# A nanobody against EsiB: review of the interface

This site on the secretory immunoglobulin A-binding protein EsiB, from an unclassified Arsenophonus, poses a mixed chemical problem. Its helices and an adjoining loop expose hydrophobic side chains among asparagines and charged residues, so a binder has to cover greasy surface without stranding polar groups.

Target sequence, possibly one domain of the protein: MSAAYKQETDAQNNLAVLYATGKGIKKNIFRAIMWFATAAKLNNTVAKENLTRLQTSLVVKPTDLKLSKKYD

Starting nanobody (VHH): QVQLVESGGGVVQPGRSLRLSCAASGSISLLDTMGWYRQAPGKQRELVASIRIRSGSTNYADSVKGRFTISRDNSKNTMYLQMNSLKPEDTAVYYCYAKDIFRGLPPLDLTNDYWGQGTQVTVSS

Predicted complex (target, then binder):
Amino acid sequence: MSAAYKQETDAQNNLAVLYATGKGIKKNIFRAIMWFATAAKLNNTVAKENLTRLQTSLVVKPTDLKLSKKYD
Amino acid sequence: QVQLVESGGGVVQPGRSLRLSCAASGSISLLDTMGWYRQAPGKQRELVASIRIRSGSTNYADSVKGRFTISRDNSKNTMYLQMNSLKPEDTAVYYCYAKDIFRGLPPLDLTNDYWGQGTQVTVSS
């Protein structure tokens, strides 16, 4: 296990949080989900927890996901 | 982004009461916890009371248990701190605080909280 691997997935988690909250960048829920999922697939347990919390709190619908796919 | 606006601070005599309010606006559906911190001159900022938004579970500093009550009005997105039996030791700047549902990792965890501007409470002896 390498500190560099953890450092990269920690950064992916934090980017997702910024997209989810809109702190310092334009809010984008789709990108937040993508980056949480990317970090979670790489075994970042914090990102797994955050993804679950986001999905539970937002009651995400299929039409909301389509609208959130824009690259803005 | 979440904005927090405090009100209700002032100067009161020992034994009296004050009620602080904190109005929250913005992306408030993502909040997990709201609460109050205070900082007296020359002291570290300390937690006074907090409330978990979904469960309503509360937490209090030992120094205020039985005297202070935190509550929240969901319909107005406003949190209150009822401060009874005030003592000179309660003199401080009181800050409204909120935390979102997410866990940031260092260094982000230092910027994952929201803070109000503070309101002065002075209990004159």

Numbering is sequential along each chain and follows no antibody scheme. All structures and binding outcomes here are computed, not measured. Each step mutates the working design, meaning the best one so far.

## CDR3 and the helical face

The first step is S29F+D100T+L105G. Binder Ser29 in CDR1 grazes target Ser57, and Asp100 in CDR3 grazes target Thr21. Binder Leu105, also in CDR3, rests against target Asp10, Asn13 and Val46, with a backbone hydrogen bond to Asn14. Modelled in complex, the variant is seemingly no different as a binder and is not kept. Phe29 reaches target Leu58, but binder Arg103 loses its salt bridge to target Glu49, so gains and losses may cancel.

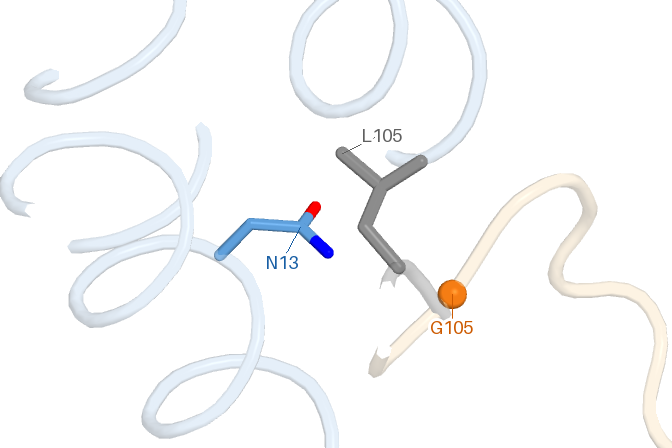
L105G beside target Asn13, with the old binder laid onto the new pose, the old side chain gray, the new residue orange and the target blue. The close-ups each come from a single predicted structure, whose polar contacts are dashed; the text follows the consensus of the predictions, so the two can differ.

L108P replaces a CDR3 leucine lying against target Asn14 and Val17. Owing to this mutation, the complex is predicted to weaken. Proline makes no lasting contact, and its rigid backbone may suit the loop poorly.

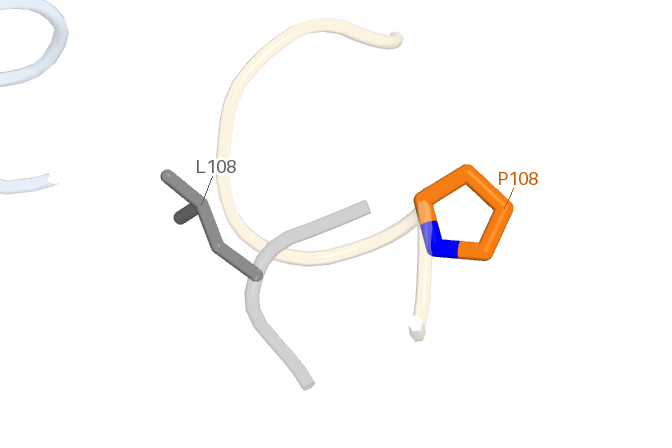
L108P, with the old binder overlaid and no target residue close enough to draw.

D100S changes the aspartate that grazes target Thr21. Introduced into this binder, it is a large predicted setback, and no reliable pose emerges. So faint a contact does not explain the loss.

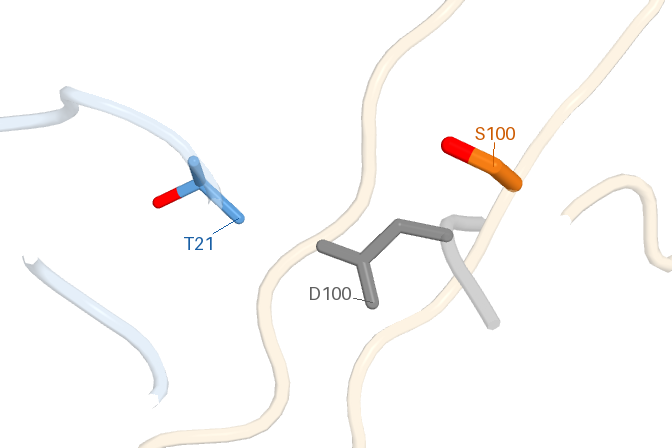
D100S beside target Thr21.

## Around target Asn14 and Lys23

T111L+D113E alters CDR3 near target Lys23, which binder Thr111 holds by a backbone hydrogen bond and Asp113 only brushes. Computed target engagement improves, and this becomes the working design. Both new residues make backbone hydrogen bonds to Lys23, and Leu111 also covers target Asn14, Val17 and Leu18. Hydrophobic burial is a plausible reason, though neither mutation is tested alone.

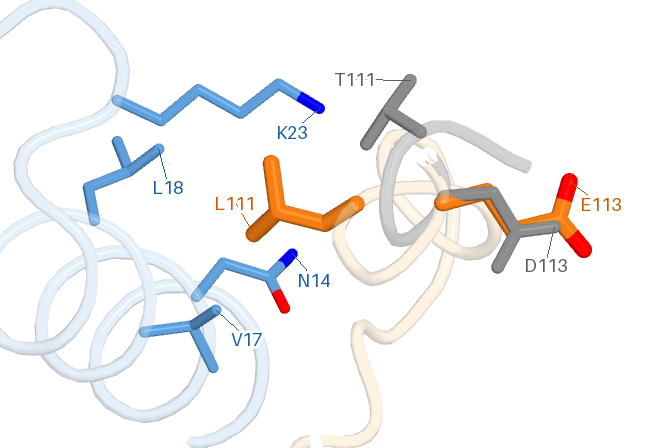
T111L+D113E with target Asn14, Val17, Leu18 and Lys23, the old binder overlaid.

Y114W enlarges a CDR3 ring that leans on target Lys23. Predicted affinity falls sharply relative to the working design. Tryptophan still meets the lysine, but binder Gln1 no longer does, and binder Ser27 loses a hydrogen bond to target Thr21. The larger ring may displace its neighbours in this version of the loop.

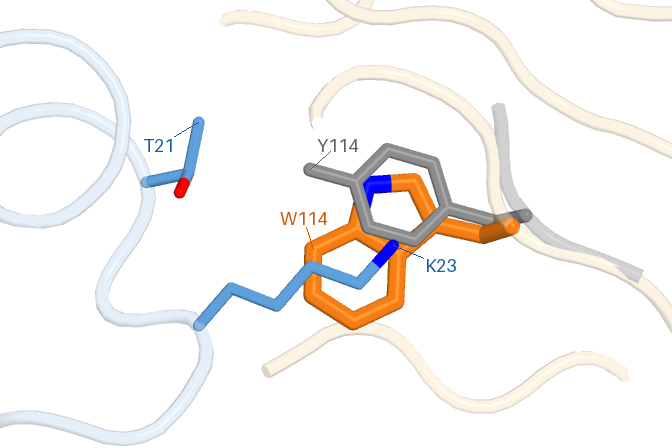
Y114W beside target Thr21 and Lys23.

L105G, now alone, removes the side chain covering target Asp10, Asn13 and Val46. The modelled variant is seemingly a weaker binder. Its backbone bond to target Asn14 survives, but binder Arg103 loses target Val46 and Glu49, suggesting that the leucine helps support this loop arrangement.

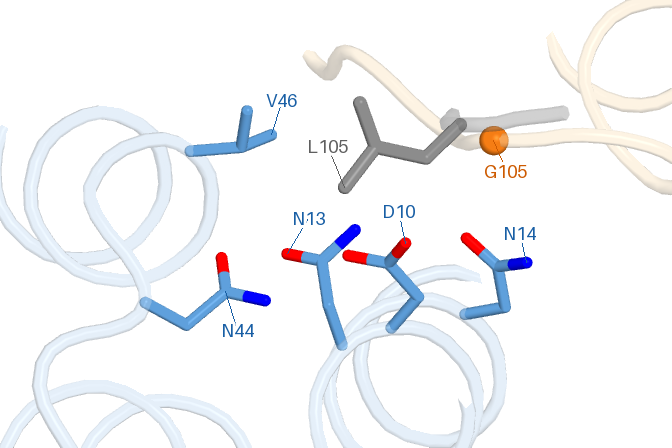
L105G among target Asp10, Asn13, Asn14 and Val46.

L108G strips away a side chain that now rests only on target Asn14. The complex is expected to hold about as before, and the working design stays. Glycine merely skims Asn14, so the leucine seems dispensable, perhaps because binder Leu111 covers the same patch.

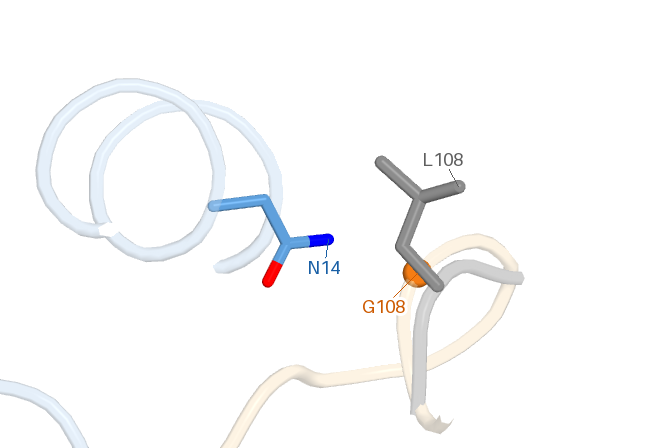
L108G beside target Asn14.

R103Y+P106Q+L111I spans CDR3. Binder Arg103 makes backbone hydrogen bonds to target Asn13 and Asn50 while engaging Val46 and Glu49. Binder Pro106 brushes target Asn14, and Leu111 covers the patch around target Leu18. Together the mutations are a severe predicted setback, leaving no trustworthy pose. Losing the salt bridge or adding a beta-branched side chain could contribute, but the effects cannot be separated.

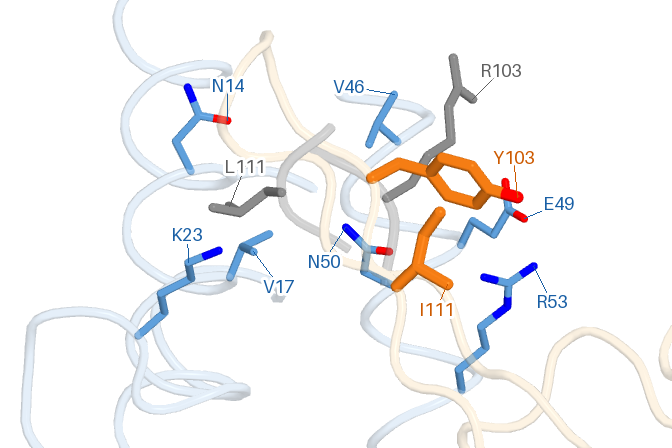
R103Y+L111I with target residues including Asn14, Val17, Glu49 and Asn50.

L105G+Y114W pairs changes to the leucine over target Val46 and the tyrosine on target Lys23. Computed engagement is reduced relative to the working design. Trp114 spans target Thr21 and Lys23, but binder Arg103 leaves Val46 and sits near the like-charged target Arg53. The added ring contact apparently cannot pay for the rearrangement here.

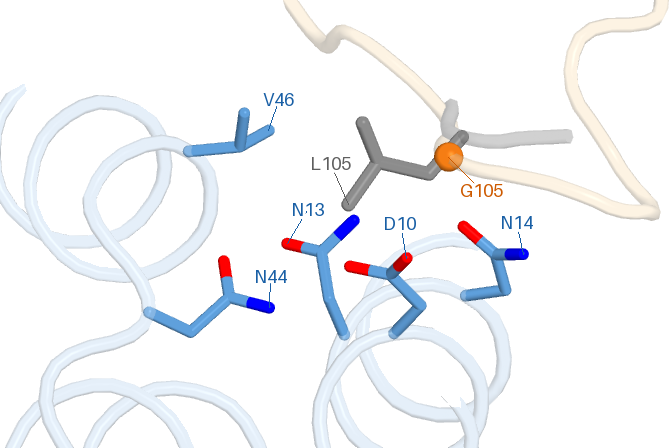
L105G, from L105G+Y114W, among target Asp10, Asn13, Asn14 and Val46.

R54E+I101L+L105R changes binder Arg54 in CDR2, which has no steady partner, Ile101 in CDR3, which lies against target Arg53, and the leucine beside target Asp10. Predicted affinity decreases. Leu101 keeps its contact, and Glu54 grazes target Thr56. Arg105 forms a salt bridge with Asp10 but approaches target Lys6, while binder Gln1 loses its contacts. Those costs may outweigh the new ion pair.

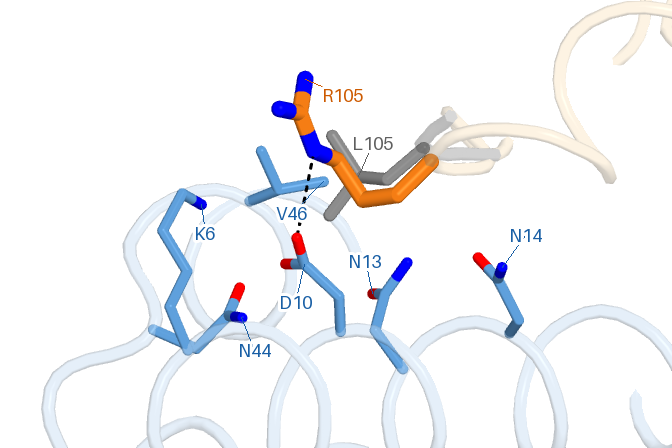
L105R among target Lys6, Asp10, Asn14 and Val46.

Y114H puts a smaller, more polar ring in place of the tyrosine on target Lys23. In the modelled complex, the variant appears to bind more weakly. Histidine finds no stable contact and binder Gln1 also leaves the lysine, whose aliphatic stem probably needs broader cover.

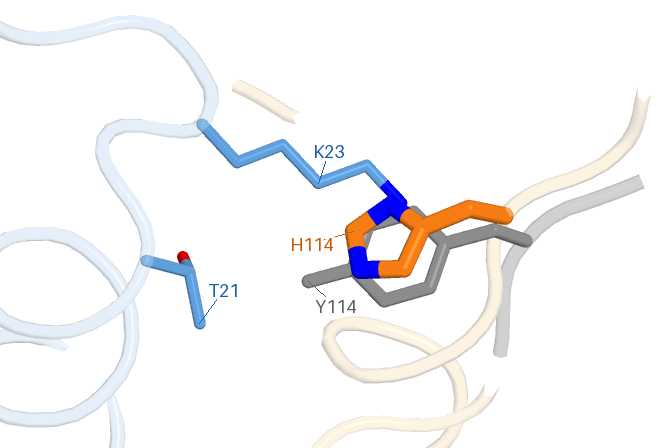
Y114H beside target Thr21 and Lys23.

D100F+Y114D replaces the aspartate near target Thr21 and that same tyrosine on Lys23. With these mutations, the complex is predicted to weaken greatly, and its pose is uncertain. Removing the ring may matter, but changing binder Asp100 could also be responsible.

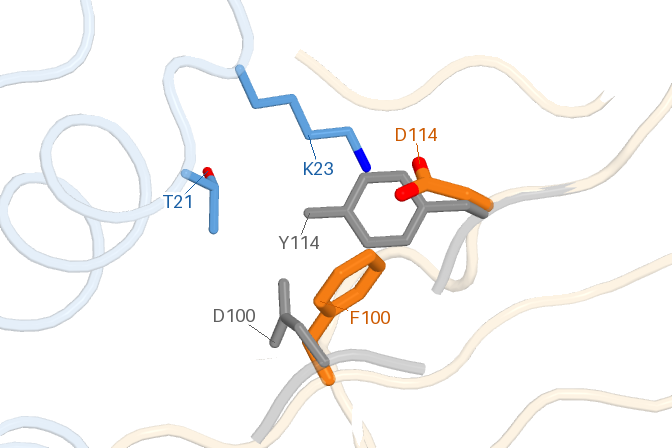
D100F+Y114D laid onto the earlier design's pose, beside target Thr21 and Lys23.

## The patch at target Phe36 and its flanks

In L30I+F102V+L111F, the CDR1 residue Leu30 only skirts target Ala20, Leu54 and Ser57. Binder Phe102 in CDR3 nestles among target Val17, Ala20, Thr21, Phe36, Asn50 and Leu54, while binder Leu111 covers the Leu18 patch. The combination is a major predicted setback, with no dependable pose. Valine may underfill the phenylalanine's pocket, although no mutation is isolated.

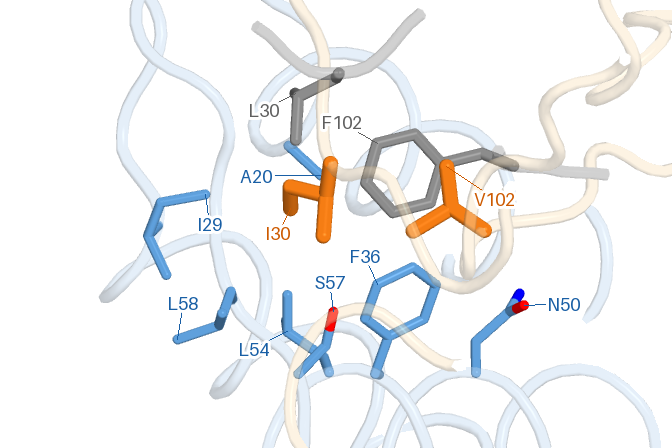
L30I+F102V with target residues including Ala20, Phe36, Asn50 and Leu54.

I101G removes the side chain lying along target Arg53. Computed engagement drops far below that of the working design. Glycine makes a backbone hydrogen bond to Arg53, but binder Leu111 loses its packing against target Asn14, Val17 and Leu18. The isoleucine may therefore brace distant parts of CDR3.

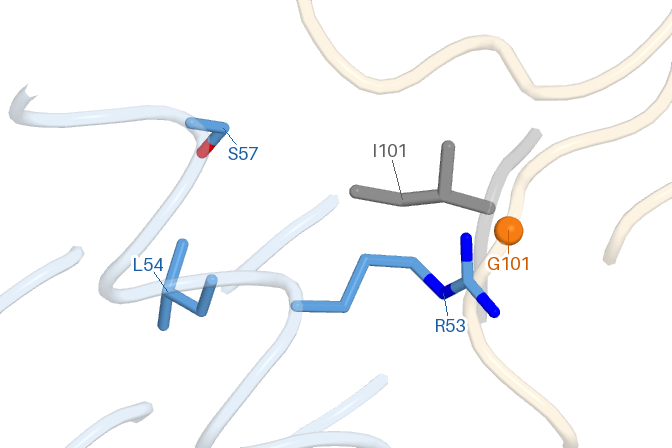
I101G beside target Arg53, Leu54 and Ser57.

L105G+L108G+Y114W changes the leucines over target Val46 and Asn14, along with the tyrosine on target Lys23. Predicted affinity increases, and all three mutations enter the working design. Gly105 keeps the backbone bond to Asn14, Gly108 skims that residue, and Trp114 covers target Thr21 and Lys23. Binder Ile101 regains a backbone bond to target Arg53, though binder Arg103 nears that positive charge and loses its salt bridge.

Only L108G, neutral alone, distinguishes this variant from the unfavorable L105G+Y114W. The extra glycine may let the loop relax enough to accommodate the other changes.

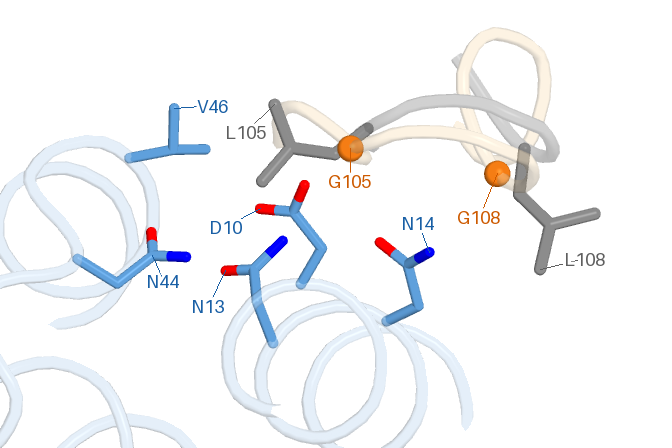
L105G+L108G among target Asp10, Asn13, Asn14 and Val46.

L110R replaces a CDR3 leucine in glancing contact with target Lys23. The modelled variant is seemingly a stronger binder and is carried forward. Arginine touches the lysine just as lightly, so the contacts do not explain the gain.

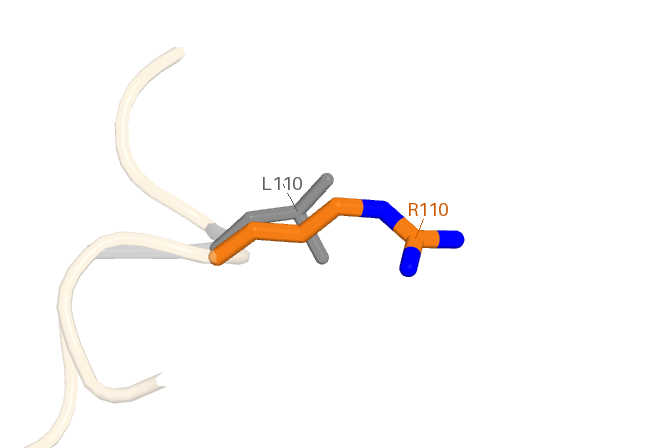
L110R, with no target residue close enough to draw.

F102L+R103L+E113D changes the ring against target Phe36, the arginine whose backbone binds target Asn13 and Asn50, and the glutamate whose backbone binds target Lys23. As a result, the complex is predicted to weaken greatly, and the variant is dropped. Those backbone bonds persist and Leu103 rests on target Arg53, but Leu102 fails to reach target Val17, Ala20 and Thr21. An underfilled pocket is a likely, though unisolated, cause.

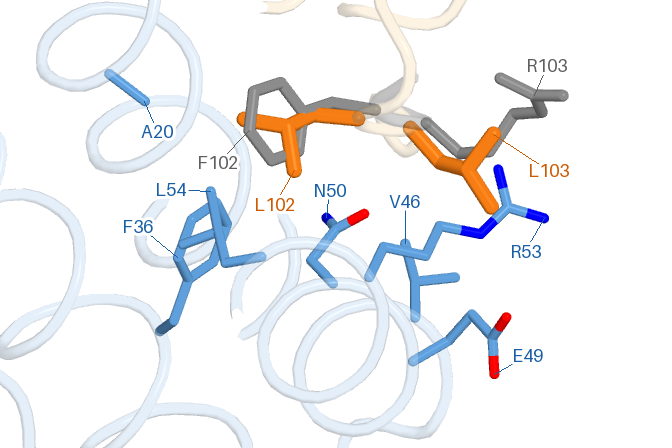
F102L+R103L with target residues including Ala20, Phe36, Asn50 and Arg53.

## The whole interface

The best design carries L105G+L108G+L110R+T111L+D113E+Y114W. It is predicted to bind far better than the start, and its interface is modelled with confidence.

Final sequence: QVQLVESGGGVVQPGRSLRLSCAASGSISLLDTMGWYRQAPGKQRELVASIRIRSGSTNYADSVKGRFTISRDNSKNTMYLQMNSLKPEDTAVYYCYAKDIFRGGPPGDRLNEWWGQGTQVTVSS

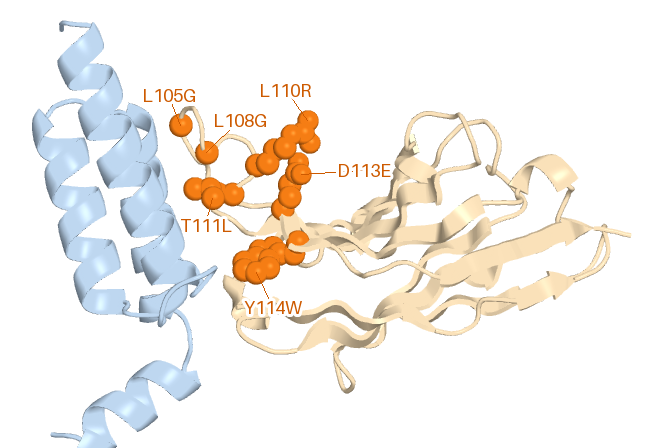
The final complex, with the target pale blue, the binder pale orange and side chains that differ from the start as orange spheres.

The predictions favor an interface carried by CDR3. On the binder, that means a phenylalanine at 102 filling the hydrophobic pocket, an aliphatic side chain at 101 against target Arg53, and a large aromatic at 114 over target Lys23. Leucine at 111, introduced alongside Glu113, covers target Asn14 and Leu18. Backbone hydrogen bonds satisfy the target's asparagines, while binder Gln1, Ser27 and Leu30 support the edge. Arginine is favored at binder position 110 for unclear reasons, and the salt bridge to target Glu49 appears dispensable.

The predictions disfavor shrinking binder positions 101 or 114, and probably 102, as well as serine at 100 and proline at 108. Glycine at 105 and tryptophan at 114 help only when combined with each other and with glycine at 108, so the three are best treated as a set.